Mutations in a nanobody designed against a Tistrella effector binding domain protein

The target was the bacterial transcription activator effector binding domain-containing protein from Tistrella, or possibly one domain of it.

Target sequence: MTDIATPPPGFSRCRSGGFAVTGLAAIVSNDDPDAIGALWGRWFAERPLEGRPCAEAATFAVYDRYQGDHSAPFRLTIGRVLVPGLAVPDGLIRIDLAAADFLVLQTAGPQPAALAAGWARIWQTLPDRAFRADFDRWPDAEPDRADIHVELRA

Starting nanobody (numbered sequentially, not by an antibody scheme): EVQLVESGGGVVQPGGSLRLSCAASGFTLSSYDMYWYRQAAGIERELIAAIDRDGDIYYVDSVKGRFTISRDNSENTMYLQMNSLRAEDTGLYYCARLEVEYDDSGFLSGYFISWGQGTLVTVSS

Backbone model:
């Protein structure tokens, strides 16, 4: 069991106060990476939040609604944190991420390979994950950086 | 201490104009993304206009073409020029500063909005 008070090497600890992501969503699985790629493809092609004011200069990939462990289907939402009081555009959803503690793994380098390596390490080394909601944070200013946020069971 | 003070509200006939001001203290207004919200009785505050730190401007469709957001950095003040006012524009108008909160390690922990006290705009015949 991994203790969030003493993170594994390369991880740090973060307390999130809660926030909302608005974006494109699909049910996907790690066994079908083409479905994951297709959702990202839609995100970049459709640019569904272009021009909307955002609270964070980053794109988020949120993983929730897990049907089991990492090998089972889950919902992927690709989106942004909009300023409060904006309507959710047609065809998008809003998900509210509750306040929680996360282990954070920063990945850097050629993407998506660096992110994929980070997740593979998580699957191999963090057996007591909560499987509630996890996310990647992709800062706008650093296209080679993505920060994986994973929730462990209390 | 961060403070936002709205002024310029009042009673106006439909088709009229008002100019709202938001005086900021405790921070440099042009270093932050700034917003105008309004609140009609019995509903949640809605975003109506934004100006970011780079000067890029956003309006919701219901005010686009009628309202103009601007700022005067030398006065540390943001403005909302409201023209062609309609009855549905009646409400309390707030300026706001949005801030992303980070934990001690520099990772996202949430966000926070600083509000003014609001200024009342009434559009009535």
């Amino acid at each position: 069991m991994t203790d969030i008070a003493t993170p594994p090497p390369g991880f740090s600890r973060c307390r999130s106060g809660g926030f909302a992501v608005t974006g494109l969503a699909a049910i996907v699985s790690n066994d079908d990476p083409d479905a994951i790629g297709a959702l990202w493809g839609r995100w970049f092609a459709e640019r569904p939040l272009e021009g909307r004011p955002c609270a964070e200069a980053a794109t988020f990939a949120v993983y929730d609604r897990y049907q089991g462990d990492h090998s089972a289907p889950f919902r992927l939402t690709i989106g942004r944190v909009l300023v409060p009081g904006l309507a959710v555009p047609d065809g998008l959803i809003r998900i509210d991420l509750a306040a929680a503690d996360f282990l954070v793994l920063q990945t850097a380098g050629p993407q998506p390979a660096a992110l994929a390596a980070g997740w593979a390490r998580i699957w191999q080394t963090l057996p007591d994950r909560a499987f509630r909601a996890d996310f990647d944070r992709w800062p706008d200013a650093e296209p080679d950086r993505a920060d994986i946020h994973v929730e462990l069971r209390a | 201490e961060v403070q936002l003070v709205e002024s310029g509200g009042g009673v106006v006939q439909p088709g009229g104009s008002l100019r709202l001001s938001c005086a900021a203290s405790g921070f440099t207004l042009s270093s932050y993304d700034m917003y105008w919200y309004r609140q009609a009785a019995g509903i949640e505050r809605e975003l109506i206009a934004a100006i970011d730190r780079d000067g890029d401007i956003y309006y919701v469709d219901s005010v686009k073409g009628r309202f103009t957001i601007s700022r005067d950095n030398s006065e540390n003040t943001m403005y909302l020029q409201m023209n062609s006012l309609r009855a549905e524009d009646t409400g309390l108008y707030y300026c706001a500063r949005l801030e992303v909160e980070y934990d001690d390690s520099g990772f996202l922990s949430g966000y926070f909005i600083s509000w003014g006290q609001g200024t009342l705009v009434t559009v009535s015949s």

All structures and outcomes were computed rather than measured, so every statement about binding is a prediction drawn from a modeled interface.

The first candidate carried Y35→E in CDR1 of the binder, and predicted affinity fell sharply. The tyrosine had rested against target V83, whereas the glutamate variant could not be placed on the target with confidence. Its contacts were therefore unknown, although a charged group was probably a poor replacement for a ring beside a nonpolar valine. The starting design was retained.

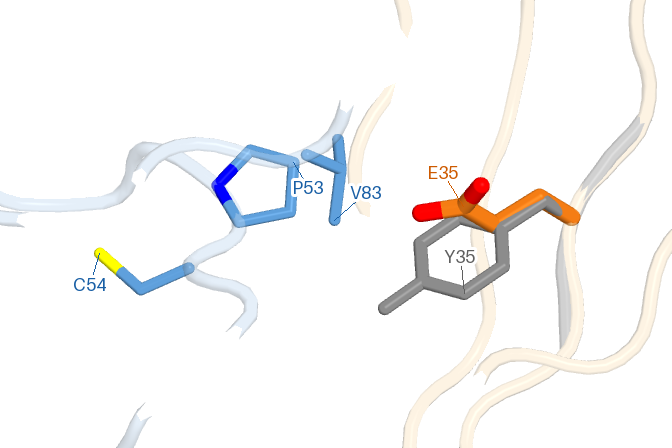
Y35→E laid onto the starting pose, with the old side chain in gray, the new one in orange and target P53, C54 and V83 in blue. Here and below, any dashes link polar atoms that lie close in one sampled model; the text follows the consensus of the predictions, so the two can differ.

L108→F, in CDR3, had a positive predicted effect. Leucine had touched target F19 and F60; phenylalanine kept both and also reached E56, V81 and R137, while the neighboring binder residue F107 gained contact with target D147. The larger, flat side chain appeared to fill this partly aromatic site more completely. This candidate became the best design so far.

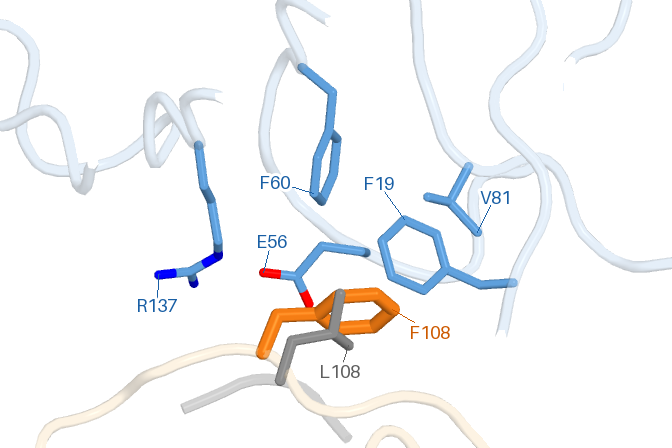
L108→F among target F19, E56, F60, V81 and R137.

With S109→T added at the next CDR3 position, predicted affinity rose, and the mutation was kept. Threonine preserved the serine's backbone-to-backbone hydrogen bond with target G17 and added packing against S16. Elsewhere, binder V100 picked up target E56, and binder F107 picked up target Q106. The small, branched side chain may have steadied the backbone in a shape suited to the hydrogen bond.

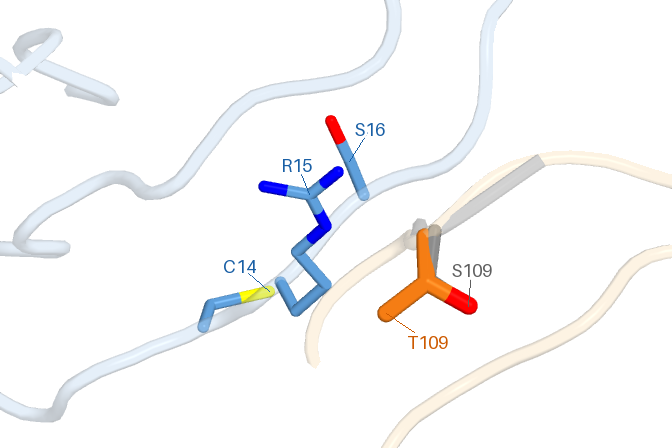
S109→T beside target C14, R15 and S16.

The CDR3 mutation D103→I lowered predicted affinity and was dropped. Aspartate had only grazed target R13 and C14, but isoleucine made no consistent contact at all, and binder V100 lost its packing on target E56. The aspartate may have contributed through the shape of the loop or through its charge near R13.

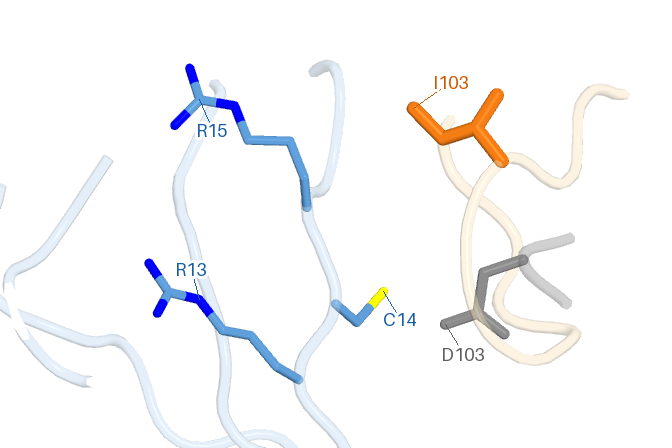
D103→I near target R13, C14 and R15.

The next candidate combined V100→P/S105→D, both in CDR3, and the predicted effect was strongly positive. Valine had packed against target E56, whereas proline only brushed A55 and E56. Aspartate kept the serine's marginal contact with target S12 and added an equally light one with R13. Firmer contacts appeared elsewhere, between binder L98 and target V83 and between binder F107 and target C14. Proline may have stiffened the loop, and aspartate may have complemented the arginine's charge, but their contributions could not be separated. Both entered the best design so far, alongside F108 and T109.

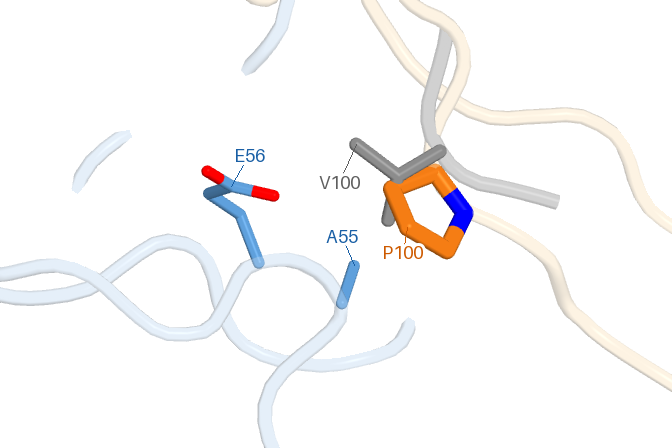
V100→P next to target A55 and E56.

Predicted affinity fell with Y111→N in CDR3. The tyrosine had lain across target A55, V81 and P84, and asparagine exchanged this packing for a hydrogen bond to the backbone of A55. The new bond apparently did not compensate for uncovering a nonpolar patch, and Y111 was retained.

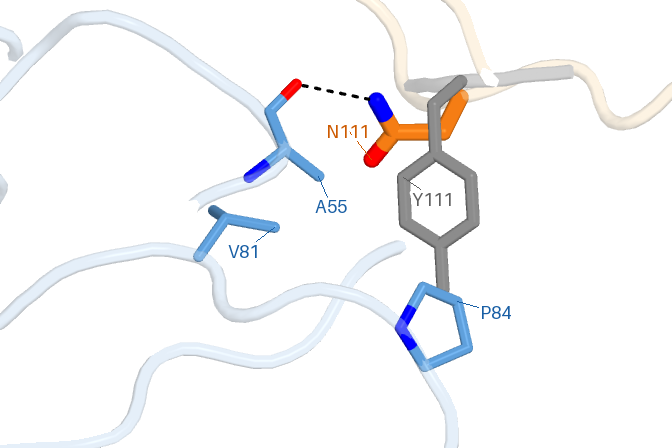
Y111→N with target A55, V81 and P84.

T109→Y had a strongly negative predicted effect and was discarded. The backbone hydrogen bond to target G17 survived, and the ring added packing on R15, so the contacts alone did not explain the loss. One possibility was that this stretch of CDR3 accommodated a small side chain more easily than a bulky one.

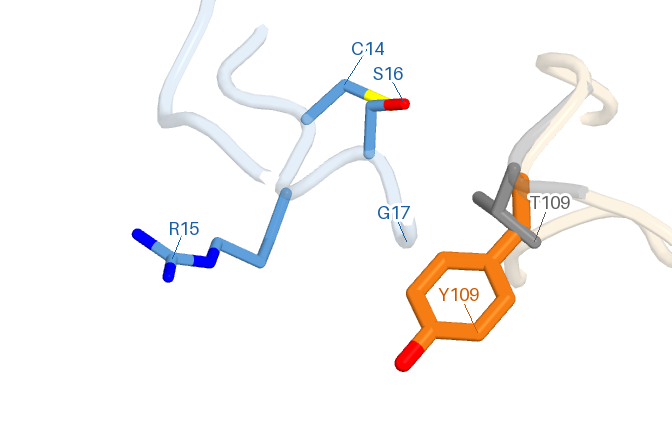
T109→Y alongside target C14, R15, S16 and G17.

The candidate carrying Y111→R showed a steep fall in predicted affinity and was set aside. Arginine kept contact with target P84 but gave up A55 and V81. In addition, binder L98 no longer packed on target V83, nor binder Y102 on target E56. Together with the asparagine result, this suggested that the patch favored an aromatic ring over a polar or charged replacement.

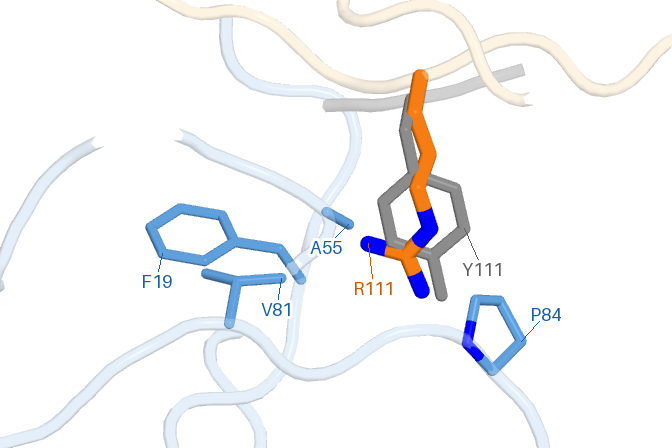
Y111→R with target F19, A55, V81 and P84.

For the CDR3 pair F107→Y/T109→E, the predicted effect was large and negative. Phenylalanine had contacted target S12, C14, V104 and D147, whereas tyrosine met only C14 and H149. Glutamate lost the backbone hydrogen bond to target G17 and found no stable alternative. Binder Y102 also lost its hydrogen bond and packing with target E56, and binder F108 lost target F60. Much of the loop seemed to have been unsettled, though neither mutation could be blamed alone. Neither was kept.

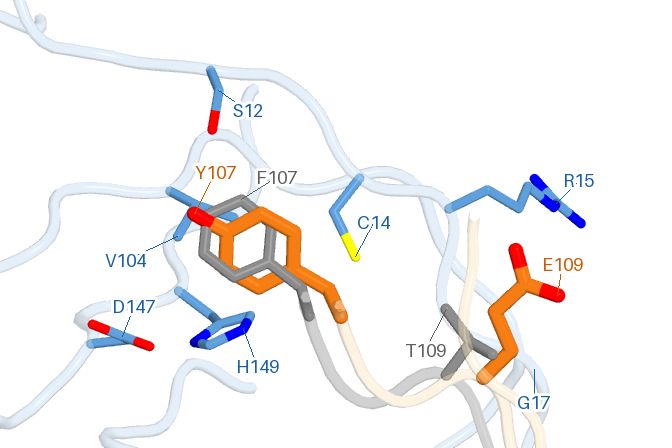
F107→Y/T109→E with target S12, C14, G17, V104, D147 and H149.

F108→Y reduced predicted affinity relative to the best design so far. Both rings packed against target F19, E56, F60 and R137, so the contacts offered no explanation. The added hydroxyl may have been costly to bury without a hydrogen-bond partner. Phenylalanine stayed, having fared better than both leucine and tyrosine.

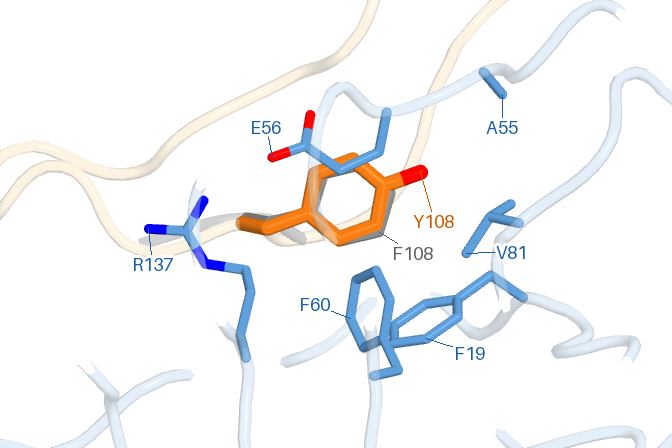
F108→Y among target F19, E56, F60 and R137.

With D103→E, predicted affinity fell markedly. The longer side chain turned a glancing contact with target C14 into packing, and binder T109 gained target R15, but binder F107 lost its own contact with C14. Because glutamate preserved the charge, charge alone could not account for the preference at this position. Both substitutions suggested that the short aspartate fitted the loop better, and it was retained.

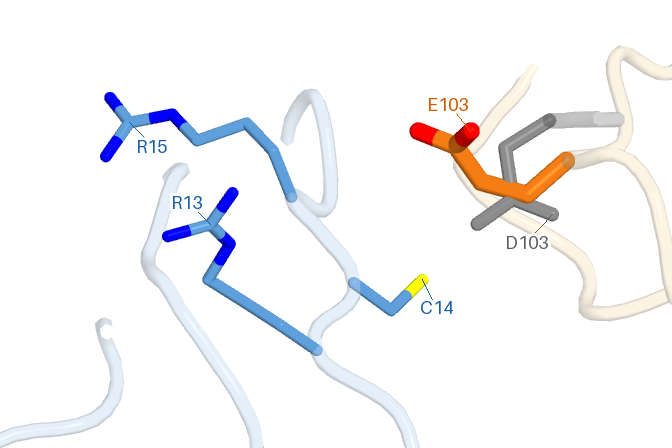
D103→E near target R13, C14 and R15.

In CDR2, Y58→W left predicted affinity essentially unchanged. Tryptophan kept the tyrosine's contacts with target P53 and L86 but lost R52, while binder framework residue L47 gained packing on target G85. Either aromatic ring seemed able to cover this surface. With no clear gain, the best design so far kept Y58.

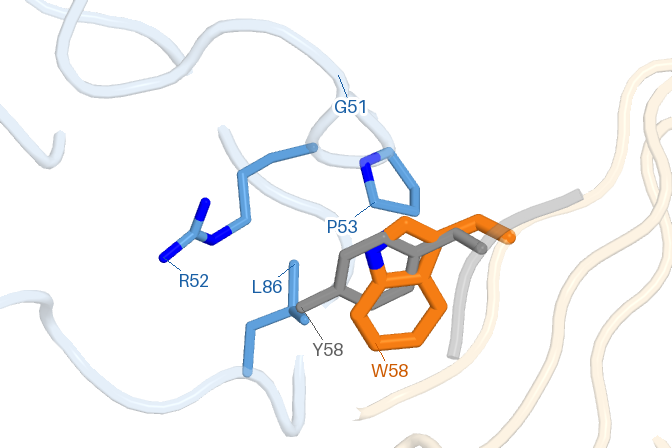
Y58→W beside target G51, R52, P53 and L86.

D105→S/F107→V, in CDR3, had a negative predicted effect and was not carried forward. The restored serine traded light contacts with target S12 and R13 for a hydrogen bond from its backbone to Q106. Valine still touched target C14 and V104 but no longer reached S12 or D147. The reduced coverage was a plausible cause, although removal of the aspartate could also have mattered.

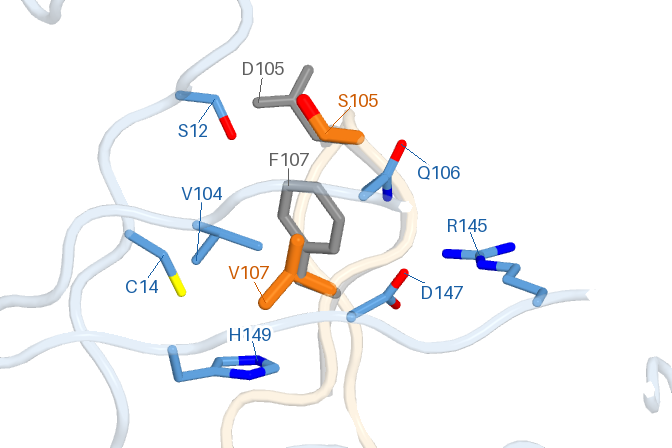
D105→S/F107→V with target S12, C14, V104, Q106 and D147.

P100→H produced a large fall in predicted affinity. Where proline had scarcely met target A55 and E56, histidine packed on both and formed a hydrogen bond to the A55 backbone. However, binder L98 lost target P84, and binder F107 lost target C14. Position 100 seemed to matter more for arranging CDR3 than for its own contacts, and proline remained.

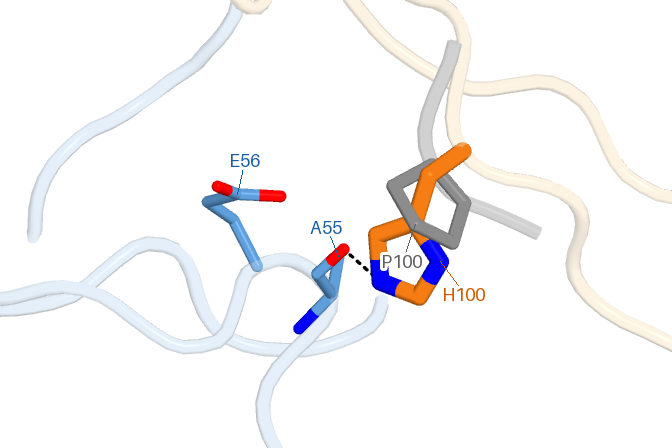
P100→H next to target A55 and E56.

Y35→V/T109→Y changed CDR1 and CDR3 together, with a strongly negative predicted effect. Valine hardly reached target V83, on which Y35 had packed. Y109 kept the backbone hydrogen bond to target G17, packed on R15 and S16, and added a hydrogen bond from its backbone to S16. Binder L47 gained packing on target G85, while binder L98 lost target P84. Since T109→Y had been very unfavorable on its own, the cost of Y35→V remained uncertain. Both were discarded.

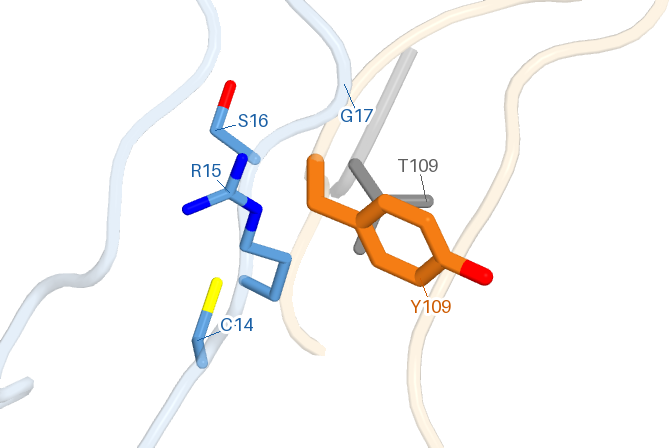
T109→Y alongside target C14, R15, S16 and G17.

When Y58→E was introduced in CDR2, predicted affinity fell steeply. The tyrosine's packing on target R52, P53 and L86 gave way to faint contacts with G51 and P53, and the glutamate formed no salt bridge with R52. Given that tryptophan had been tolerated, the position appeared to need a broad ring more than a complementary charge. Y58 was kept.

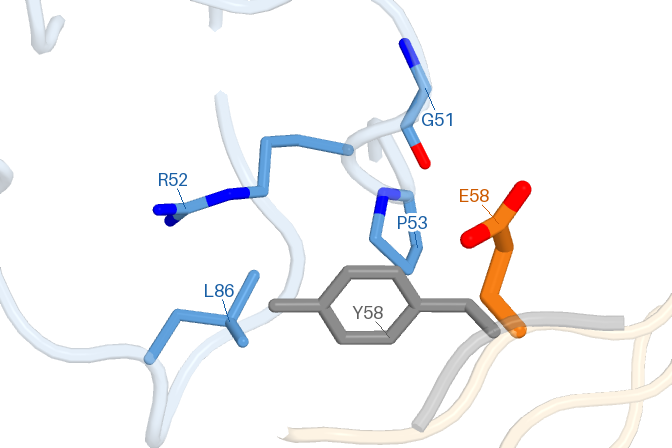
Y58→E beside target G51, R52, P53 and L86.

The best design overall carried V100→P/S105→D/L108→F/S109→T, all in CDR3. Its predicted affinity was far above that of the starting nanobody, and its interface was modeled with confidence.

Final sequence: EVQLVESGGGVVQPGGSLRLSCAASGFTLSSYDMYWYRQAAGIERELIAAIDRDGDIYYVDSVKGRFTISRDNSENTMYLQMNSLRAEDTGLYYCARLEPEYDDDGFFTGYFISWGQGTLVTVSS

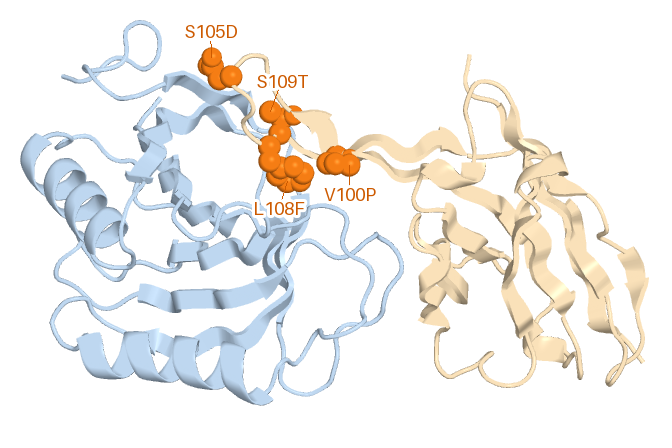
The final complex, with the target in pale blue, the binder in pale orange and the side chains that differ from the start as orange spheres.

Against this target, the predictions favored an interface carried largely by aromatic side chains in CDR3. Phenylalanine was preferred at binder position 108, against target F19, E56, F60 and R137, and tyrosine at 111, over target A55, V81 and P84. Binder F107 covered target S12, C14, V104 and D147, although it was replaced only in paired mutations. Outside CDR3, the predictions favored tyrosine at 35, against target V83, and tyrosine or tryptophan at 58, over target P53 and L86. Binder Y37, L47, L98 and I113 also lined the target loop from V83 to L86, and binder Y102 hydrogen-bonded to target E56, but these positions were never varied.

Between the aromatic residues, the predictions favored compact side chains that probably shaped the loop: proline at 100 (introduced with aspartate at 105), aspartate at 103, and threonine at 109 with its backbone bonded to target G17. They disfavored charged residues in place of the rings at 35, 58 and 111, asparagine at 111, a hydroxyl on the ring at 108, and the larger side chains tried at 100, 103 and 109, even when these made additional contacts.